# A minibinder on the strands and loops of an exo-alpha-sialidase

The starting design was a 64-residue, three-helix minibinder set against an exo-alpha-sialidase from Rhodospirillales, possibly a single domain of the enzyme.

Target sequence: MTIALVDGFFTEAGSSDQVSLKDRFNLSLHGNFTATVVLQRSFDRGVTWHAVEALTAPIQTTGDEPEAYVNYRLSCTSYTAGPVFYRLSQ

Starting design: SPDEDEMLAILDRRAARALSAGEADEILARLRRGLEQAEPDSPNARMIARAIVRFEERLKRYEQ

Co-folded model of the target and the binder:
Amino acid sequence: MTIALVDGFFTEAGSSDQVSLKDRFNLSLHGNFTATVVLQRSFDRGVTWHAVEALTAPIQTTGDEPEAYVNYRLSCTSYTAGPVFYRLSQ
Amino acid sequence: SPDEDEMLAILDRRAARALSAGEADEILARLRRGLEQAEPDSPNARMIARAIVRFEERLKRYEQ
Repeated sequence: MTIALVDGFFTEAGSSDQVSLKDRFNLSLHGNFTATVVLQRSFDRGVTWHAVEALTAPIQTTGDEPEAYVNYRLSCTSYTAGPVFYRLSQ
Repeated sequence: SPDEDEMLAILDRRAARALSAGEADEILARLRRGLEQAEPDSPNARMIARAIVRFEERLKRYEQ
């Protein structure tokens, strides 16, 4: 089984790669940034995306996804300064 | 710096995946746009600028 991991950074507005997550997962944002990053999930394999939480500051937290076959990504919807370092994993 | 080290580690992992020329160009374009948007002479601008140079160097090492 492949470990579920998406990590990277934003240096402009855009979206991370998507990852399938189920049950407890990690969400990390860090760096010295001014940006809005939205945690999003999709129930249709990435066709439509729904906001879960908007994040504007560094955070280390967890989420819990009870449903199978749900994809997550991070979407930087506005970017003033960064980089924004991110991680979605389990 | 720890942030620069992390950026380079992420870029190294991206370069180690079977990276197409298009993906490499897109990564570089994003970094260059980020540098252009960054505050001149800021720590973030210097970090991004160094990351561009090192990523280009690593891409040369993976070329035939």

Every structure and binding effect described here was computed, and none was measured.

Helix 1 lay across the target's strands, meeting D7, G8, F9, H30 and F85. Helix 2 reached target F9, T11 and E12, and helix 3 met the loops around target T11, N32 and P83. Each variant was made from the template, the best design up to that point, and compared with it.

## The D7 strand and the neighboring loops

We began with I10V+R13H. Binder I10 had rested on target G8 and F9, and R13 had formed a salt bridge with target D7. Predicted affinity fell. No reliable pose emerged, but a shorter, mostly neutral histidine would be a poor partner for that aspartate.

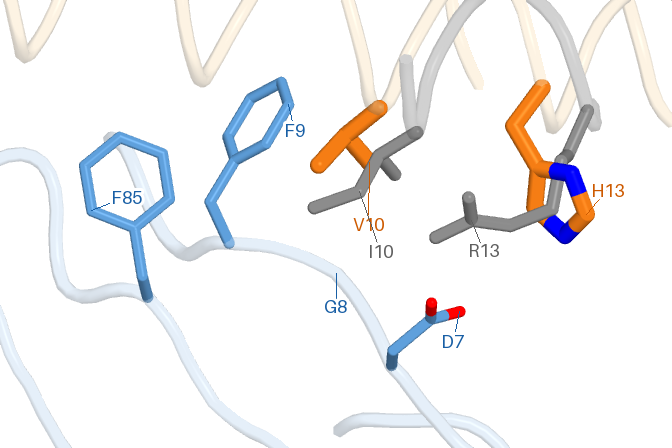
I10V+R13H near target D7, G8, F9 and F85, with old side chains gray, new ones orange and target residues blue. In every panel, a dashed line is a polar contact in that particular model; the discussion ignores those that don't recur across predictions.

Q37D+I48D changed a glutamine that grazed target T11, Y79 and T80, and an isoleucine lying against T11. The pair was predicted to be very harmful. The binder could not be placed with confidence; perhaps the carboxylates were costly to shield from water.

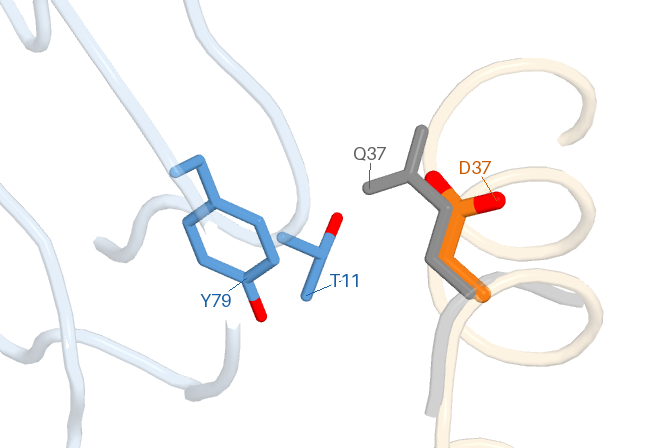
Q37D near target T11 and Y79, with the variant laid onto the template's pose.

In D3F+I10V+L31V, the original residues had touched target F85, G8 and F9, and F9, respectively. The combination was predicted to be harmless, with no clear gain. Both valines kept those partners, and F3 added target G31, while packing on target E12 was lost. Valine thus seemed tolerable at position 10, casting suspicion on R13H earlier.

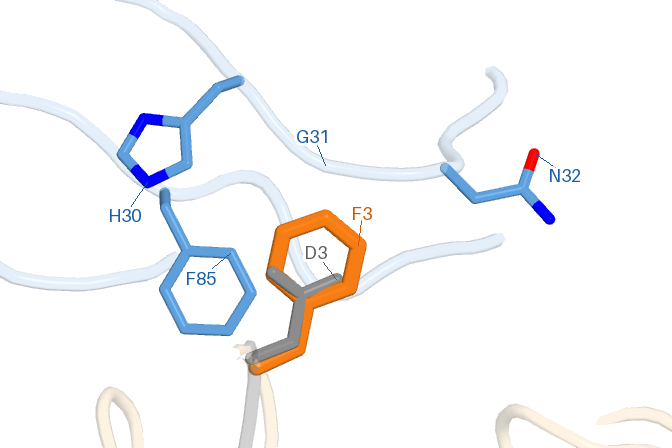
D3F with target H30, G31, N32 and F85.

R13K+I48D altered the arginine paired with target D7 and the isoleucine on target T11. It was far inferior by the score, and its pose was uncertain. Lysine preserved the charge, so the recurring aspartate at 48 was the likelier culprit, though it was never tested alone.

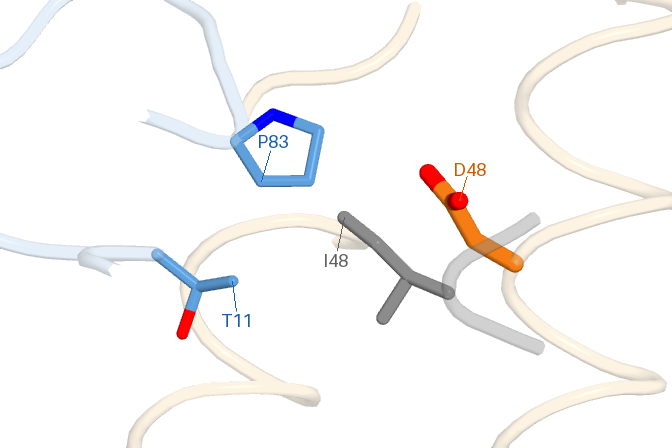
I48D near target T11 and P83, with the variant laid onto the template's pose.

For D3S+M7F, binder D3 had leaned on target F85, and M7 on target F9, P83 and F85. The changes were predicted to be harmful. Binder F7 retained the methionine's partners, while S3 only brushed F85. That thinner contact, or the ring's rigidity, may have mattered.

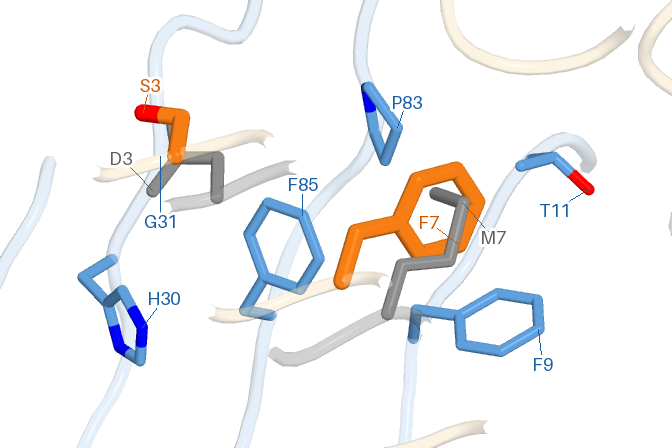
D3S+M7F with target F9, T11, H30, G31, P83 and F85.

S20E+Q37M paired a serine lacking lasting target contact with the glutamine skimming target T11, Y79 and T80. Predicted affinity rose, and this became the template. E20 stayed clear of the target, but M37 settled against Y79 and T80, suggesting that this patch welcomed a flexible, nonpolar side chain.

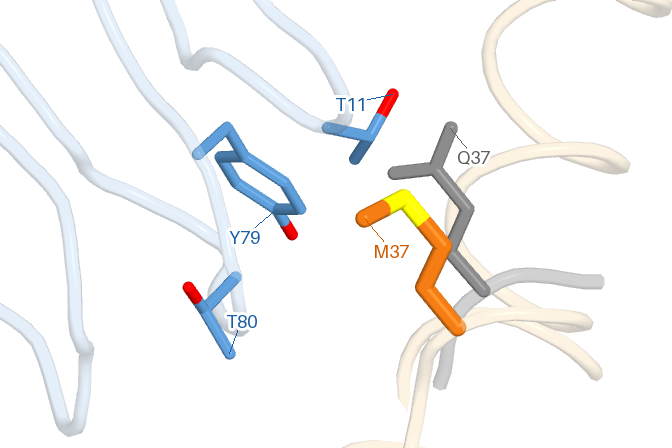
Q37M beside target T11, Y79 and T80.

R14N+A15G replaced an arginine hydrogen-bonded to the backbone of target D7 and an alanine outside the interface. Predicted affinity dropped sharply. Neither new residue held a contact. In this setting the hydrogen bond was gone, and glycine may also have loosened the helix.

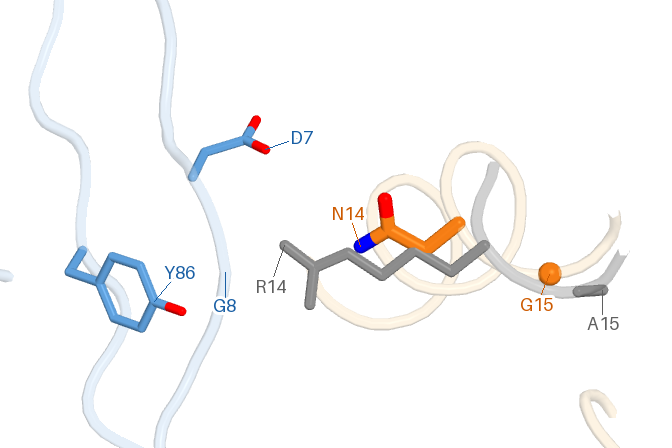
R14N+A15G near target D7, G8 and Y86.

## The surface around F9, P83 and F85

M47V+I48F changed neighbors on helix 3, both then resting on target P83. The variant was far superior by the score and became the template. V47 met target F85, and F48 lay against target F9, P83 and F85, plausibly filling that nonpolar surface better. The binder also shifted, bringing its E6 into a salt bridge with target R87.

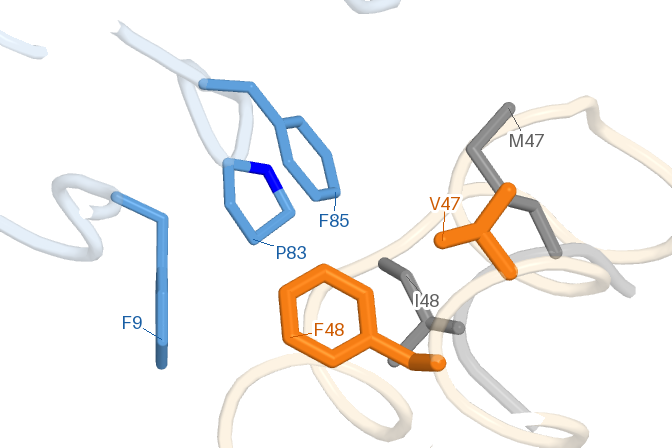
M47V+I48F with target F9, P83 and F85, the old binder laid onto the new pose.

Next came I10K+N44S+F48Y. Binder I10 had touched target D7, G8 and F85; N44 had hydrogen-bonded to the backbone of target N32 and P83; F48 had covered target F9, P83 and F85. The set was predicted to be very harmful. In a different pose, K10 paired with D7, but S44 and Y48 made only glancing contact. The new salt bridge apparently could not repay helix 3's losses.

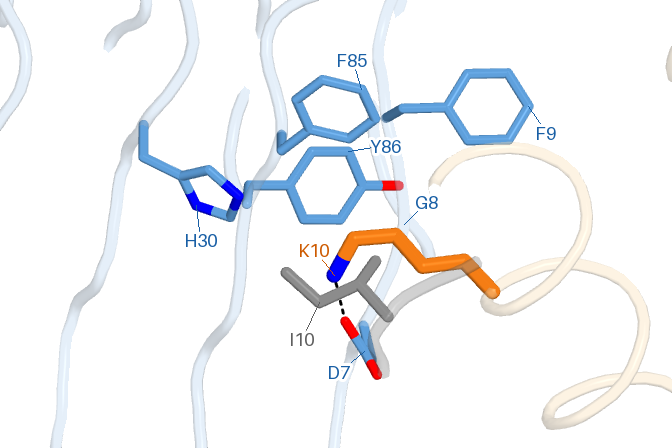
I10K with target D7, G8, F9, H30, F85 and Y86.

M7S+F48H exchanged the methionine on target H30, G31 and F85, along with the ring on target F9, P83 and F85. Predicted affinity fell steeply. The binder moved, leaving S7 on F9 and H48 scarcely reaching it. Smaller, more polar side chains probably covered this surface poorly.

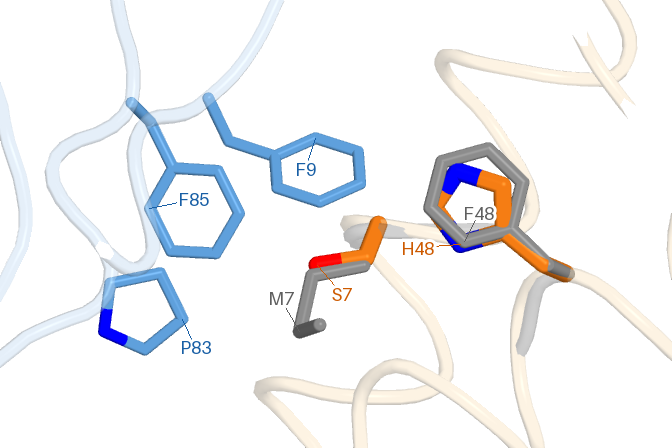
M7S+F48H with target F9, P83 and F85, the old binder laid onto the new pose.

R13N+R30L+F48V involved all three helices. R13 had paired with target D7, R30 had hydrogen-bonded to the backbone of target F9, and F48 had spanned F9, P83 and F85. This was far inferior by the score. N13 hardly reached D7, L30 offered only packing, and V48 kept just F85. Any of these losses could have contributed.

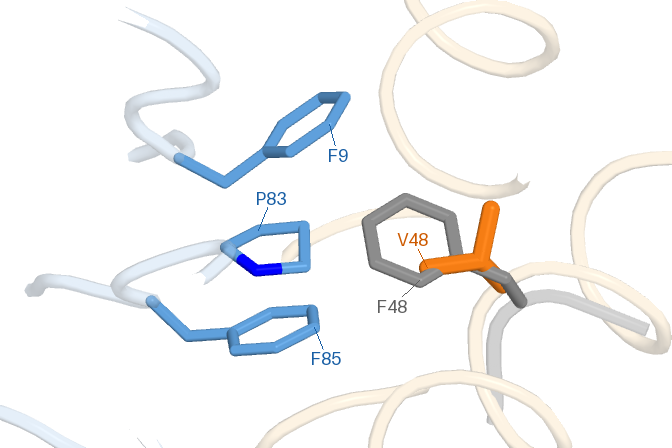
F48V with target F9, P83 and F85.

In L11I+R14K, the leucine had lain on target F9 and F85, while the arginine had bonded to the D7 backbone and paired with target D17. Predicted affinity declined greatly. With no dependable pose, the contacts could not explain why such conservative mutations cost so much.

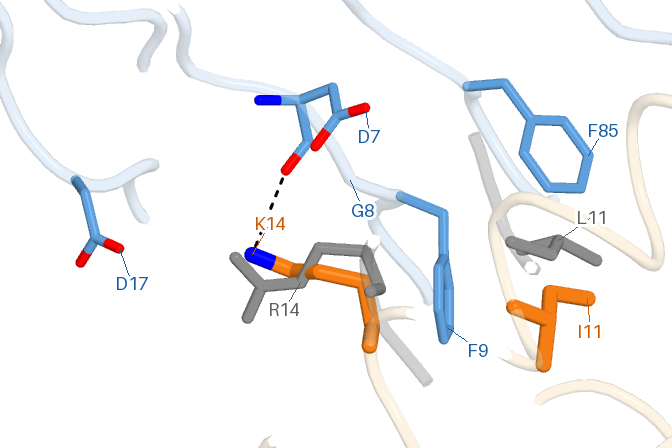
L11I+R14K near target D7, G8, F9, D17 and F85.

R17F+N44K+F48L replaced a salt-bridge partner of target D7, the asparagine bonded to target N32 and P83, and the ring on F9, P83 and F85. The result was far inferior by the score. In a shifted pose K44 found target E12, but F17 and L48 had no stable contacts, which likely outweighed that gain.

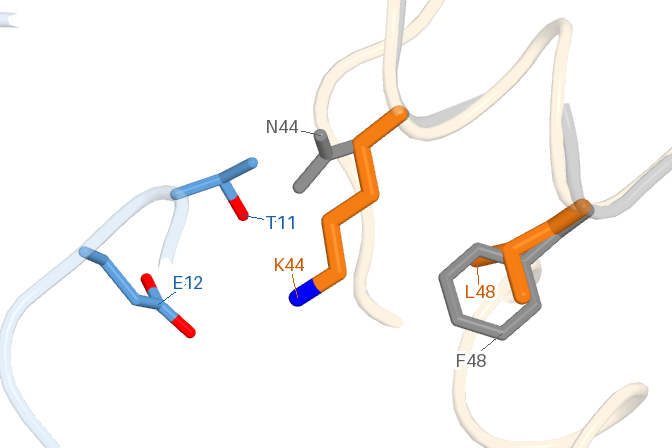
N44K+F48L with target T11 and E12, the old binder laid onto the new pose.

## The charged residues and the adjoining rings

E6N+R13K changed the binder's salt-bridge partners for target R87 and D7, respectively. Together they were predicted to be severely harmful. The pose was unresolved, although neutral asparagine could not have preserved the charge pairing with R87.

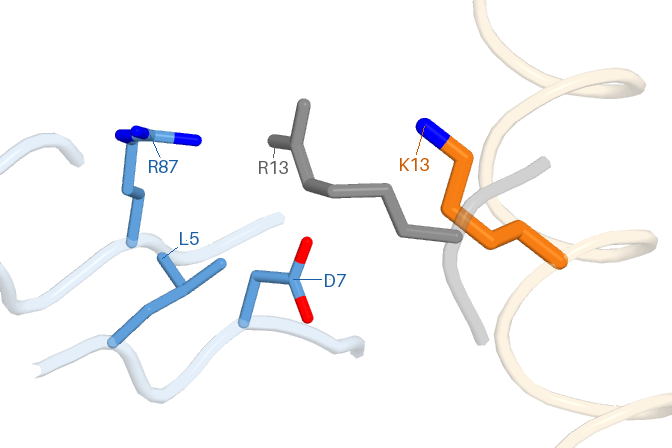
R13K near target L5, D7 and R87.

L11R+F48W altered residues that both lay on target F9 and F85. Again, predicted affinity fell a long way. The binder slid, R11 kept only F9, and W48 lost steady contact. Tryptophan may have been too bulky, and arginine too polar, for these sites.

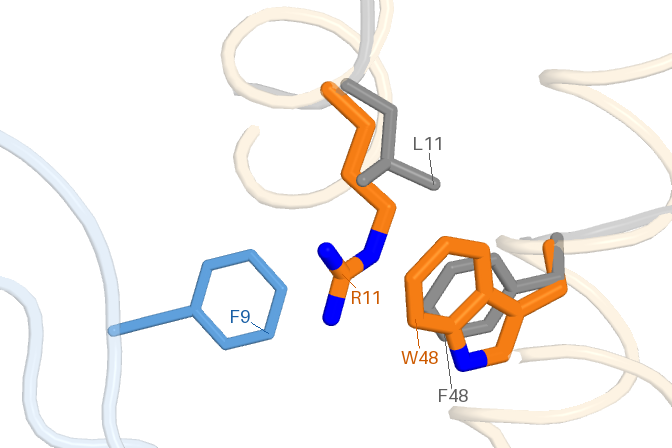
L11R+F48W with target F9, the old binder laid onto the new pose.

With R30Y+P43A, the starting points were an arginine bonded to the backbone of target F9 and a proline against target N32. The variant was inferior by the score. Neither replacement stayed in contact, and the pose shifted, breaking the salt bridge to target R87. The old residues may have helped position the binder.

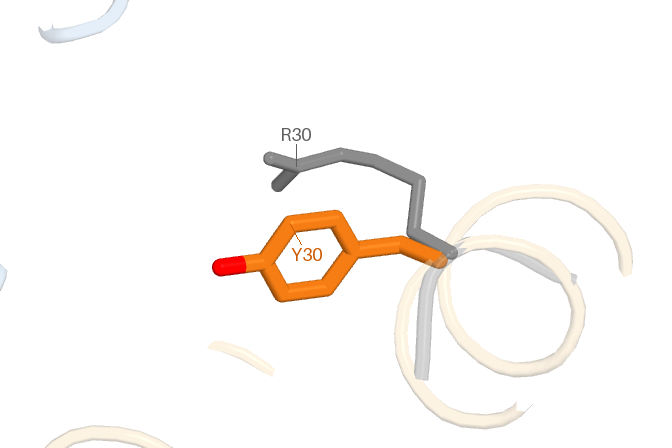
R30Y, with the old binder laid onto the new pose and no target residue near enough to draw.

## The D7 strand and the loops around N32

R14N+R33K+N44E combined three sites. R14 had engaged target D7, G8 and D17; R33 had no persistent partner; N44 had touched target G31, N32 and P83. The mutations were predicted to be helpful and were carried forward. N14 hydrogen-bonded to both backbone and side chain of D7, and K33 reached target T11. E44 lay on G31, P83 and F85, retaining the N32 backbone bond. No mutation could be credited alone, and the contrast with R14N+A15G suggested that asparagine's value depended on its surroundings.

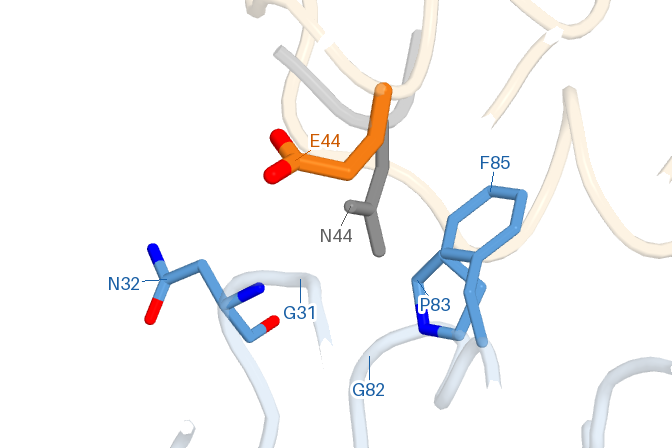
N44E with target G31, N32, G82, P83 and F85.

E6D+I10V+R17H shortened the glutamate paired with target R87, the isoleucine on target D7 and G8, and the arginine paired with D7. Predicted affinity went down. V10 still packed, but D6 and H17 no longer engaged the target, suggesting that the salt bridges needed longer, charged side chains.

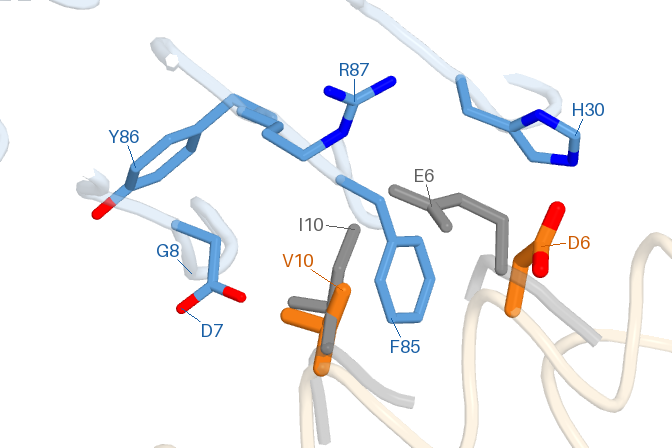
E6D+I10V with target D7, G8, H30, F85, Y86 and R87.

## What the target wants

The best design carried R14N+S20E+R33K+Q37M+N44E+M47V+I48F. It was far superior to the start by the score, with a confidently predicted interface.

Final design: SPDEDEMLAILDRNAARALEAGEADEILARLRKGLEMAEPDSPEARVFARAIVRFEERLKRYEQ

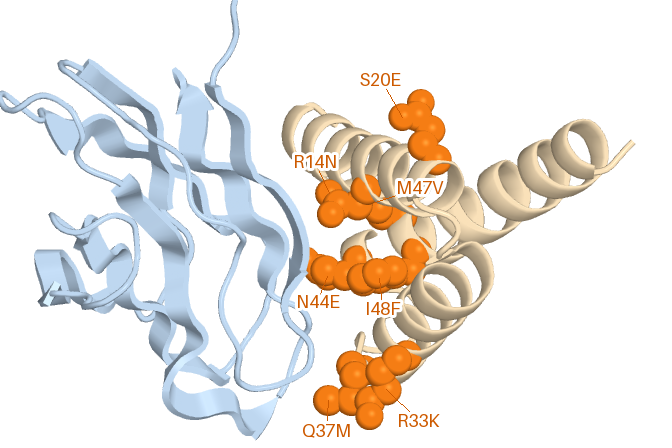
The final complex, with the target pale blue, the binder pale orange and side chains differing from the start as orange spheres.

The predictions favored nonpolar cover for target F9, P83 and F85, centered on binder F48 and supported by M7, L11 and L31. Every variant replacing F48 was predicted to bind much more weakly, though each carried other mutations too. Methionine at binder position 37 suited the patch by target Y79.

Around that center, the models favored long, charged side chains: binder R13 and R17 for target D7, and E6 for target R87. Hydrogen bonds to the target's backbone came from binder N14, R30 and E44, reaching D7, F9 and N32, respectively.

The predictions argued against aspartate at binder position 48, against exchanging its phenylalanine even for another aromatic residue, and against shortening or neutralizing the salt-bridge partners.